# Tuning a minibinder against a Bacteroides protein

The target is a putative carbohydrate metabolism domain-containing protein from Bacteroides.

Target sequence: MKIKTLIACFILACATTSCIQDEALNSEAAIDACTGDDVQQATIDSENFTIQLYVSKAADPTKVNIDFLLPAGATIAPTIPQKGDNVATALYNFKNENPRKFKVTSEDKAFESTYEITLWQTEMPNTYHFERLSSENPFHVFYEQDNSEGTDGEYVIRRMEWASGNPGYNLTAMAKNPNEYPTVQVGGGYYSEKCLKLETKSTGSFGAMVGMHLAAGNLFIGSFDKNNALNDVMGSTHFGFPFFYYPVRLEGWYKYKAGTQFSVGGEIVSGRQDHCDIYGVLYETDDNVSFLDGSNSLTSPNIVMLARKAAGTYWPEVDSWTPFTLDFELLSGKTIDPDKLQQGKYKLAIVFSSSVDGAKFEGAVGSTLYIDEVKLTSSEQQQ

Starting binder: MTEEDREHRMATAYEVLKILDIDMRFKLRMAKLKGKSEAHKQAIRERTYGMMGLTREYMEMLENA

Predicted starting complex, target first:
Amino acid sequence: MKIKTLIACFILACATTSCIQDEALNSEAAIDACTGDDVQQATIDSENFTIQLYVSKAADPTKVNIDFLLPAGATIAPTIPQKGDNVATALYNFKNENPRKFKVTSEDKAFESTYEITLWQTEMPNTYHFERLSSENPFHVFYEQDNSEGTDGEYVIRRMEWASGNPGYNLTAMAKNPNEYPTVQVGGGYYSEKCLKLETKSTGSFGAMVGMHLAAGNLFIGSFDKNNALNDVMGSTHFGFPFFYYPVRLEGWYKYKAGTQFSVGGEIVSGRQDHCDIYGVLYETDDNVSFLDGSNSLTSPNIVMLARKAAGTYWPEVDSWTPFTLDFELLSGKTIDPDKLQQGKYKLAIVFSSSVDGAKFEGAVGSTLYIDEVKLTSSEQQQ
Amino acid sequence: MTEEDREHRMATAYEVLKILDIDMRFKLRMAKLKGKSEAHKQAIRERTYGMMGLTREYMEMLENA
């Protein structure tokens, strides 16, 4: 049980309920997460104090953005500073020292820990099999790894961790084990192995109290900010990773069944059916837009290509593995600059959801989407 | 609801309070570094305190259930 969690929460609660009360200083010295614009995945081993950090090949290794999430009052710094490090903007130089060591000091200054962080540069995979998990507890975290020969014959690392809303669903306390989350790996895949299952689930009494009555099962290329989820759920979903080719087509296999009772704002709405969503988007980044989020992932003027069903049409319910095919179409008035594409100035997202309006908390509990054997075709394969 | 369920929900609610404080402190640090106004910083605090208040109401309901 979570006695340690209760003690930590008591200290935190005291700080938030008092105008003028002193609290005992925090003794925790850990790295709770690594995020940031360049970070695609961070694998933290707190027993051995190591981190495997995966970033895009387009990331500049002399100034990698890493936003460390630390216990309250803790601080972090490299043990040996490197020229070009900028702690104030969370930029770190891995060019001439990799791995690097970082020291975390607790608020009370009585405890320290030193993590060894290794940086790996990678590209997105072309095929997605949903067979691998980077974590099974408290919920499943999917990743893909498909190291392969690149267009010039060099060995290319193709590793990517999928994001989901599971970290947000965790905060509802509705799930007691991984198979109760909206995003789960299950058996019965297209080739009789594993596949992705997405289910729209109730968020219970806490979710109702905060106005977030249901959670669609989702999986997307990008990242999810658990700590911001309750304050800004749409701003917590960050879509896309750098992509260097013209996307052409997204295809794979699906099964779908809508839940029986559609709801809006916690109220059942008769005569309305839920639908899943499957789409790809390519967008341009700039100094003002480093990522798209849940508020603009389909509406941003930075979007240049879209692979999605026509507006007002939906994926039919199907009981057996059924193919889907979506062509990437250039939006009206948009162009792709080949030099910017090669420089990593465009990001691609692939998104699956069991409820198309789930970001508005509209849908049917029980709506279930299965996905398997996804393939992204691009100019890379046509070269 | 079982006592085990109540304990799990209570423990999670405490974790929610911790996460809200961590997020607020991070946002305030970044706002200071970027020279944001006091009004901007106060909006961060008020949003977080509001959510913490709702979480505490939920915890009271769990204690009284």

All structures and binding effects here are computed, not measured in a laboratory.

## Leu33Phe + Arg47Gln + Met52Phe

What do two new rings and a lost charge do to the starting binder? Its Leu33 rests against the target's Ala88 and its Arg47 against Asn231, while Met52 has no regular partner.

Predicted binding is much weaker. The binder repositions, with Phe33 meeting the target's Glu28 and Ala30 and Gln47 hydrogen-bonding to Ser27 and the Leu25 backbone. No single swap can be blamed.

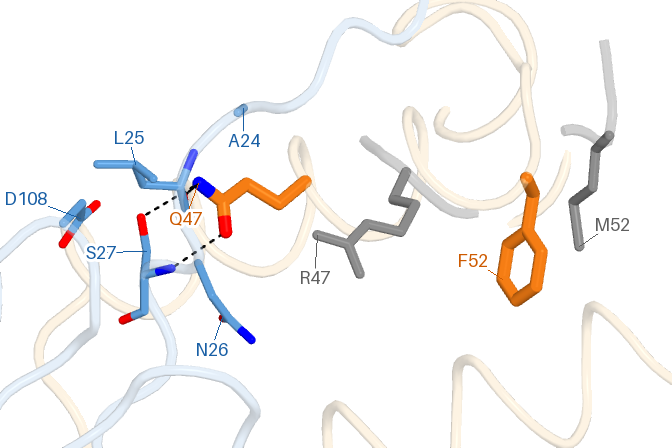
Arg47Gln and Met52Phe near the target's Leu25 and Ser27, with old side chains gray, new ones orange and target residues blue. Here and below, any dashes link polar atoms that lie close in one sampled model; the text follows the consensus of the predictions, so the two can differ.

## Leu17Val + Ile22Met + Leu54Val

Does reshuffling hydrophobic side chains matter? Leu17 makes no lasting contact, Ile22 leans on the target's Leu69, and Leu54 grazes Met209 and Val210.

The modelled interface is about as good as before, and the starting binder remains the current lead. Met22 lets go of the target while Val54 settles against its Met209, so loss and gain may cancel.

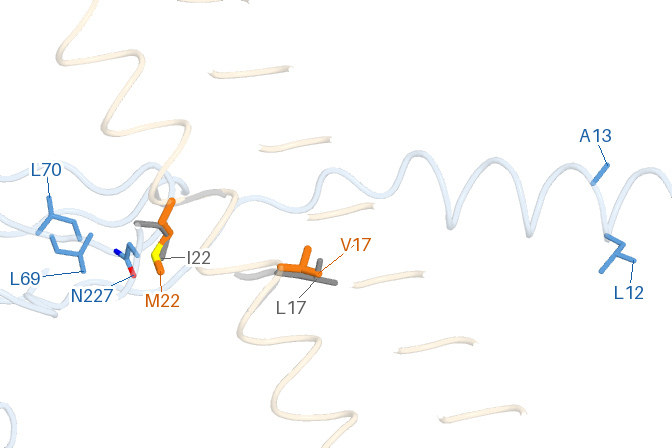
Ile22Met and Leu17Val, with the target's Leu69, Leu70 and Asn227.

## Leu33Phe

How does phenylalanine fare alone in place of Leu33, the first-helix residue touching the target's Ala88?

Predicted binding weakens. The binder moves and Phe33 lands on the target's Thr89, suggesting that the rigid ring fits less easily than leucine.

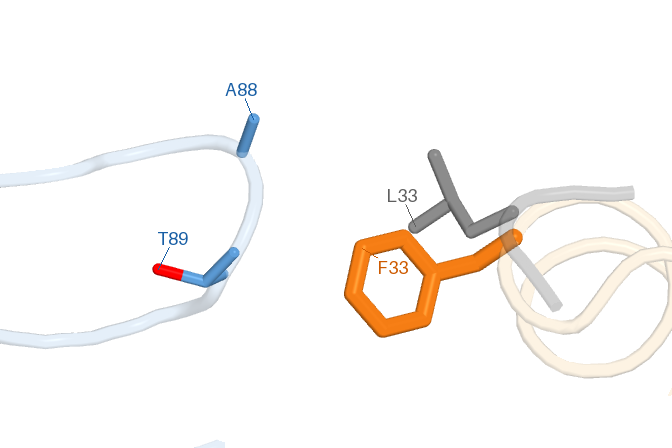
Leu33Phe beside the target's Ala88 and Thr89.

## Lys18Tyr + Ile19Trp + Arg47Thr

Can two aromatics and a threonine take over existing contacts? Lys18 forms a salt bridge with the target's Glu28, Ile19 lies against Lys226 and Asn227, and Arg47 meets Asn231.

The modelled interface deteriorates severely, and the binder can no longer be placed reliably. Lost charges or tryptophan's bulk could each be responsible.

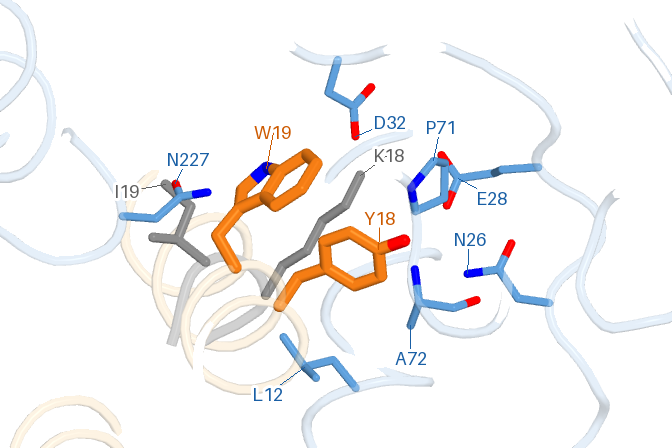
Ile19Trp and Lys18Tyr, with the target's Glu28, Asp32 and Asn227.

## Glu15Ile

What happens when Glu15, which has no consistent partner on the target, turns hydrophobic?

Predicted binding is far weaker, with no dependable placement of the binder. The old contacts do not explain this, though the site may prefer a polar side chain.

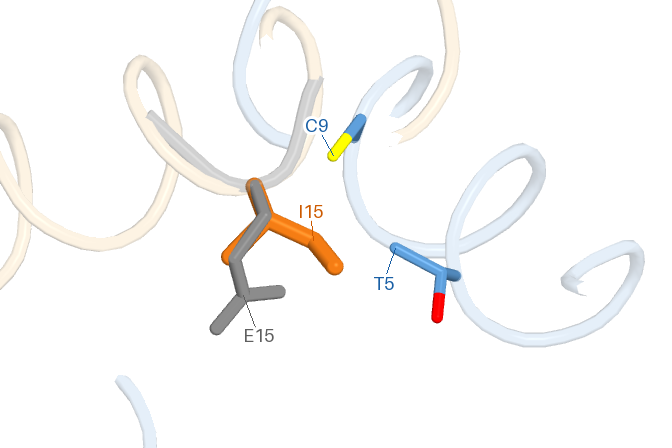
Glu15Ile, with the target's Thr5 and Cys9.

## Ile22Asn

Can a small polar residue replace Ile22, which sits against the target's Leu69?

The modelled interface improves, making this the current lead. Asn22 only brushes the target's Asp32, while the binder's Glu57, on the second helix, gains contact with Met209. The benefit may therefore be indirect.

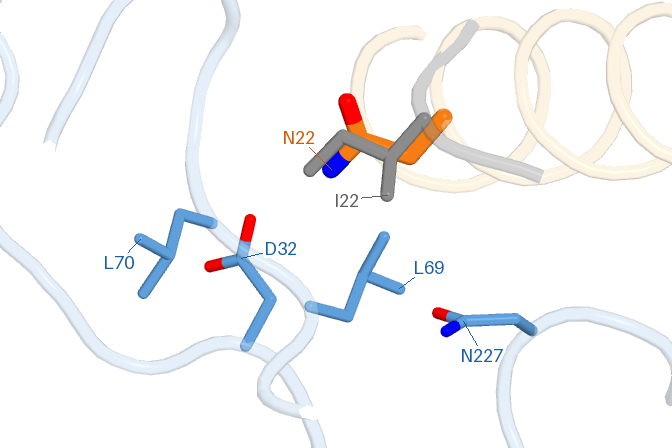
Ile22Asn among the target's Asp32, Leu69 and Asn227.

## Glu15Arg + Asn22Ile + Phe26Lys

What about adding two positive charges and restoring isoleucine? Neither Glu15 nor Phe26 holds a steady contact, and Asn22 just reaches the target's Asp32.

Predicted binding is stronger, and all three swaps enter the current lead. Arg15 forms a salt bridge with the target's Glu47 and a hydrogen bond with Asn170, despite the like charge of Lys226 nearby. Ile22 now meets the target's Ser46 and Glu47, and Lys26 lies against Asp32, although the binder's Lys18 loses its bridge to Glu28. Positive charge plausibly suits these acidic neighbors, but the credit cannot be divided among the swaps.

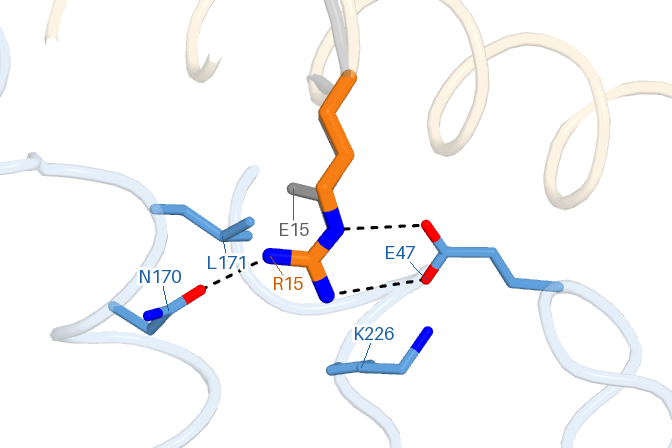
Glu15Arg with the target's Glu47, Asn170, Leu171 and Lys226.

## Arg29Tyr

Could tyrosine stand in for Arg29? In the current lead, this arginine forms salt bridges with the target's Glu28 and Asp32 and touches Pro71.

The modelled interface deteriorates sharply, leaving the binder's position uncertain. A neutral ring probably cannot replace arginine's pairing with those acids.

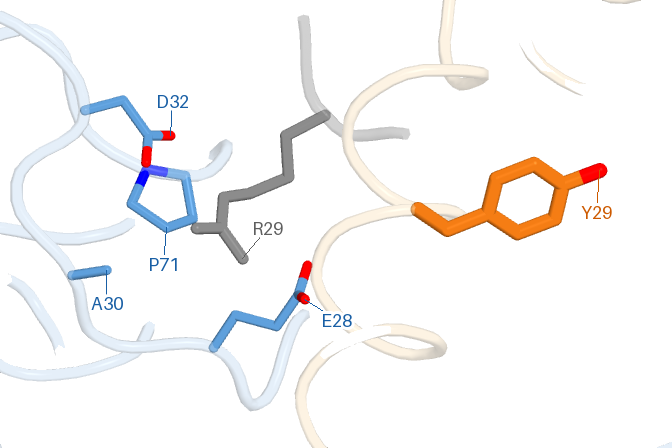
Arg29Tyr beside the target's Glu28, Asp32 and Pro71.

## Tyr58Gln

How does glutamine compare with Tyr58, which lies across the target's Ser205, Phe206 and Met209?

Predicted binding is much weaker. Gln58 merely skims Met209, the binder shifts, and its distant Arg15 loses the bridge to the target's Glu47. The ring's broad face seems to help seat the whole binder.

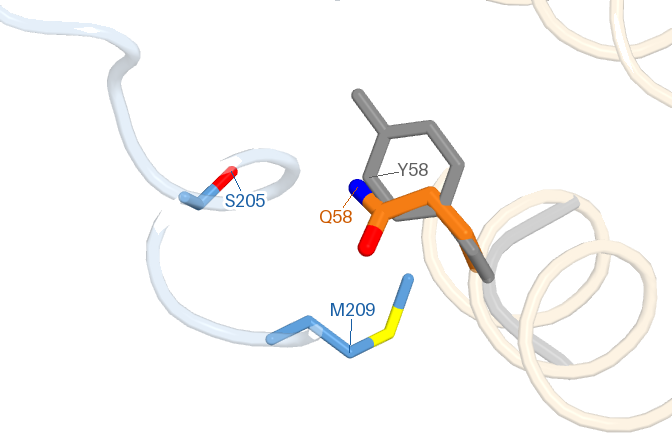
Tyr58Gln near the target's Ser205 and Met209.

## Glu60Gln

Does the charge matter on Glu60, a second-helix residue without a regular target contact?

Predicted binding is essentially unchanged, and the current lead stays. Gln60 is equally unengaged, which likely explains the tolerance.

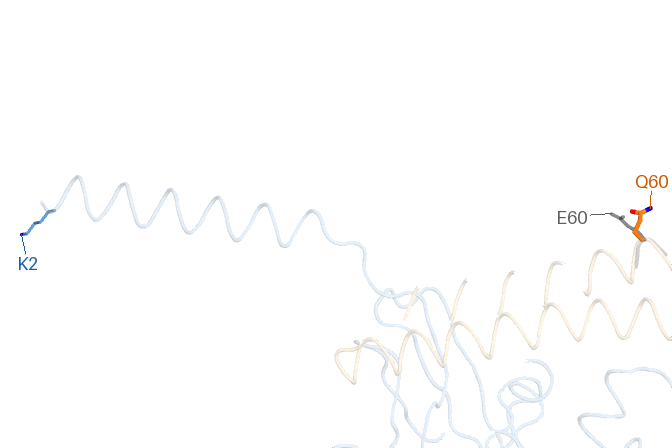
Glu60Gln, with the target's Lys2.

## Arg25Lys

Is one positive side chain as good as another at Arg25, which lightly touches the target's Glu28?

The modelled interface holds about level, so the swap is not kept. Lys25 retains both the charge and the glancing contact, presumably leaving little to change.

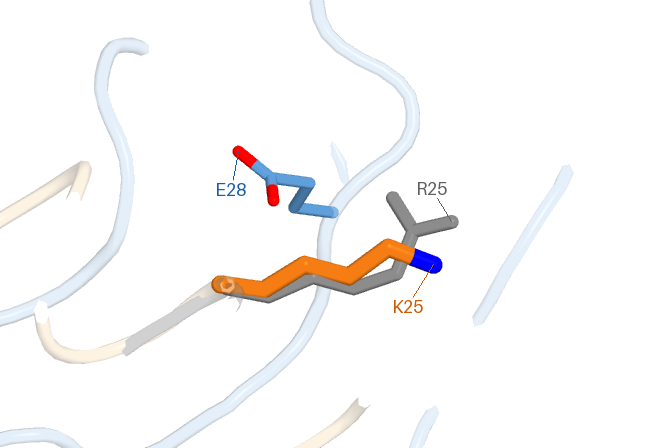
Arg25Lys next to the target's Glu28.

## His8Ser + Tyr49Trp + Tyr58His

What follows from removing one ring and exchanging two others? His8 contacts the target's Ala173, Tyr49 has no stable partner, and Tyr58 covers Ser205, Phe206 and Met209.

Predicted binding declines. Ser8 and Trp49 make no lasting contact, while His58 still meets the target's Phe206 and Met209 and hydrogen-bonds to Ser205. The binder moves, losing the salt bridges from its Asp5 and Arg15. Histidine's ring may do part of tyrosine's job, but the accompanying swaps blur the comparison.

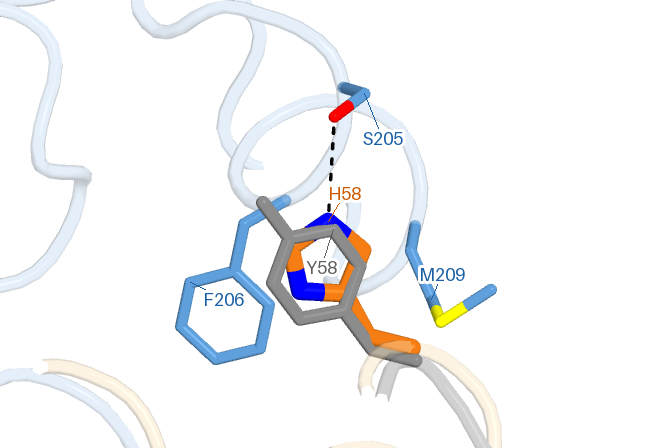
Tyr58His against the target's Ser205, Phe206 and Met209.

## Tyr58Met

Would a flexible hydrophobic chain serve where Tyr58 meets the target's Ser205, Phe206 and Met209?

The modelled interface deteriorates markedly. Of those partners, Met58 keeps only Phe206, and the displaced binder again loses its Arg15 salt bridge. Hydrophobicity alone appears insufficient, which points to the flat ring's shape.

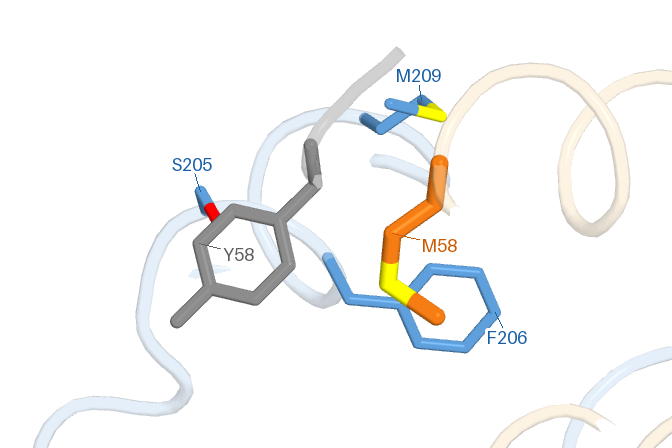
Tyr58Met with the target's Ser205, Phe206 and Met209.

## Thr12Tyr

Is there room for a ring at Thr12, which nestles against the target's Leu171 and Ala173?

Predicted binding hardly changes, and the current lead stands. Tyr12 trades the target's Leu171 for Asn170, while the binder's Arg9 and Met61 lose their contacts with Ala173 and Met209. The ring seems to fit without adding anything overall.

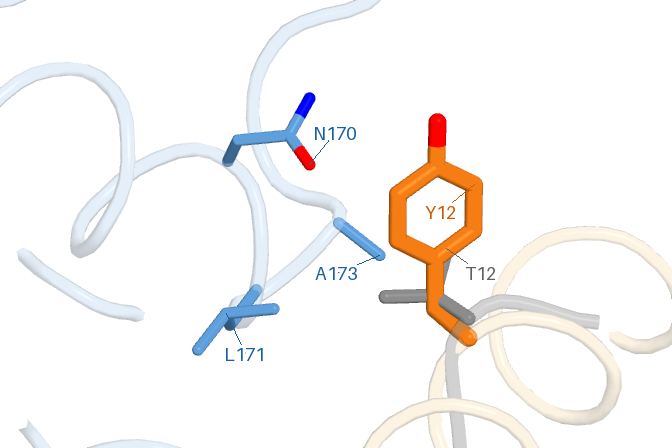
Thr12Tyr near the target's Asn170, Leu171 and Ala173.

## Arg9Asn + Leu20Tyr + Glu57Met

What if two charges go and a leucine grows? Arg9 rests on the target's Ala173, Leu20 grazes Leu230 and Asn231, and Glu57 touches Met209.

Predicted binding drops steeply. Tyr20 does settle against the target's Leu230, but Asn9 scarcely reaches Ala173 and Met57 disengages. The binder shifts and its Arg15 bridge breaks, perhaps through crowding by the ring or loss of the flanking contacts.

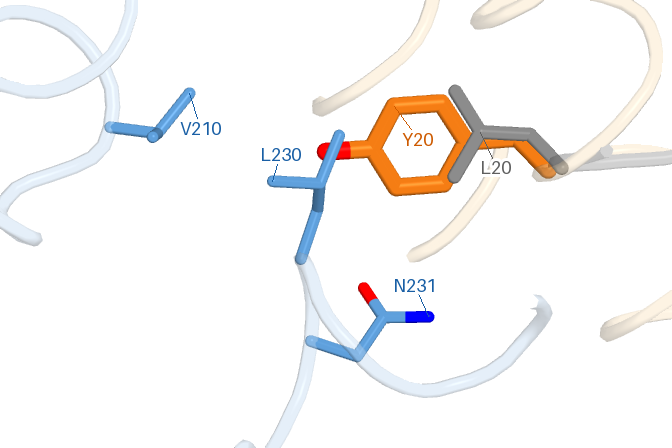
Leu20Tyr with the target's Val210, Leu230 and Asn231.

## Leu20Ser + Arg47Ser + Thr48Tyr

How does remodelling the residues around the target's Asn231 work out? Arg47 lies against it and hydrogen-bonds to its backbone, Thr48 brushes it, and Leu20 skims both it and Leu230.

The modelled interface deteriorates greatly. Ser47 hydrogen-bonds to Asn231, Tyr48 leans on it and Ser20 just reaches it, but the binder moves, pulling its Ile19 and Ile22 off the target's Glu47. Local contacts apparently fail to compensate, and no swap is isolated.

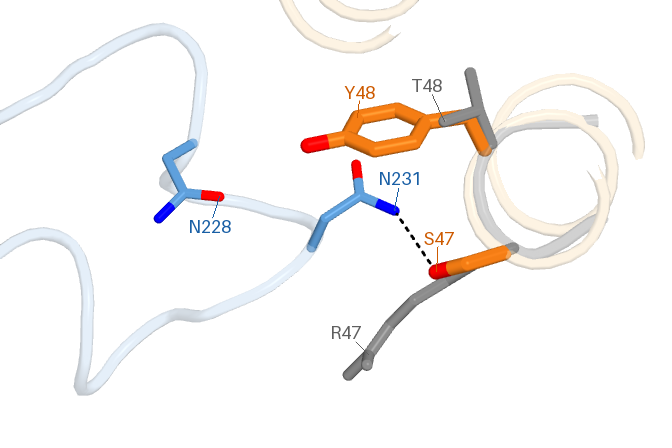
Arg47Ser and Thr48Tyr beside the target's Asn228 and Asn231.

## What this target wants

The best design comes from the Glu15Arg + Asn22Ile + Phe26Lys trial. Since position 22 reverts, it differs from the start only by Glu15Arg + Phe26Lys. Its predicted binding is much stronger than the starting binder's, and its interface is modelled with confidence.

Final binder: MTEEDREHRMATAYRVLKILDIDMRKKLRMAKLKGKSEAHKQAIRERTYGMMGLTREYMEMLENA

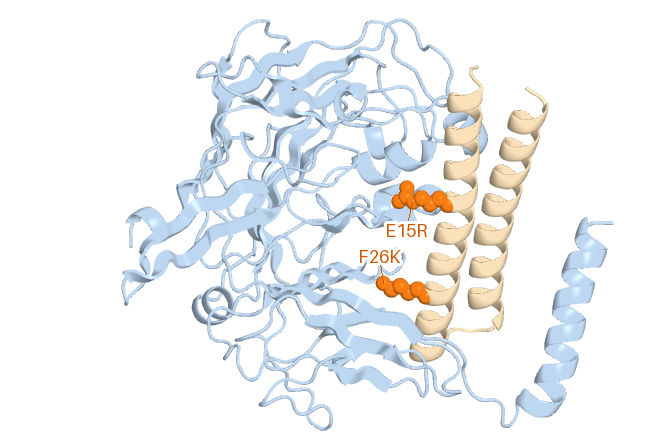
The final complex, with the target pale blue, the binder pale orange and side chains that differ from the start as orange spheres.

The predictions favor positive side chains on the binder's first helix facing the target's acids: Arg29 at Glu28 and Asp32 and, judged only as a group with Ile22, Arg15 at Glu47 and Lys26 at Asp32. The binder's Asp5 adds a salt bridge to the target's Lys176.

On the second helix, they favor tyrosine at 58, spanning the target's Ser205, Phe206 and Met209. The binder's Val16 and Met51 supply hydrophobic contact across the target's Leu171, Phe206, Val210 and Leu230, though neither is tested. Binder Arg47, at the target's Asn231, also looks worth keeping, but it is only ever replaced alongside other swaps.

The binder tolerates Thr12Tyr, Arg25Lys and Glu60Gln without predicted gain. The predictions argue against isoleucine at 15, tyrosine at 29, phenylalanine at 33, and glutamine or methionine at 58.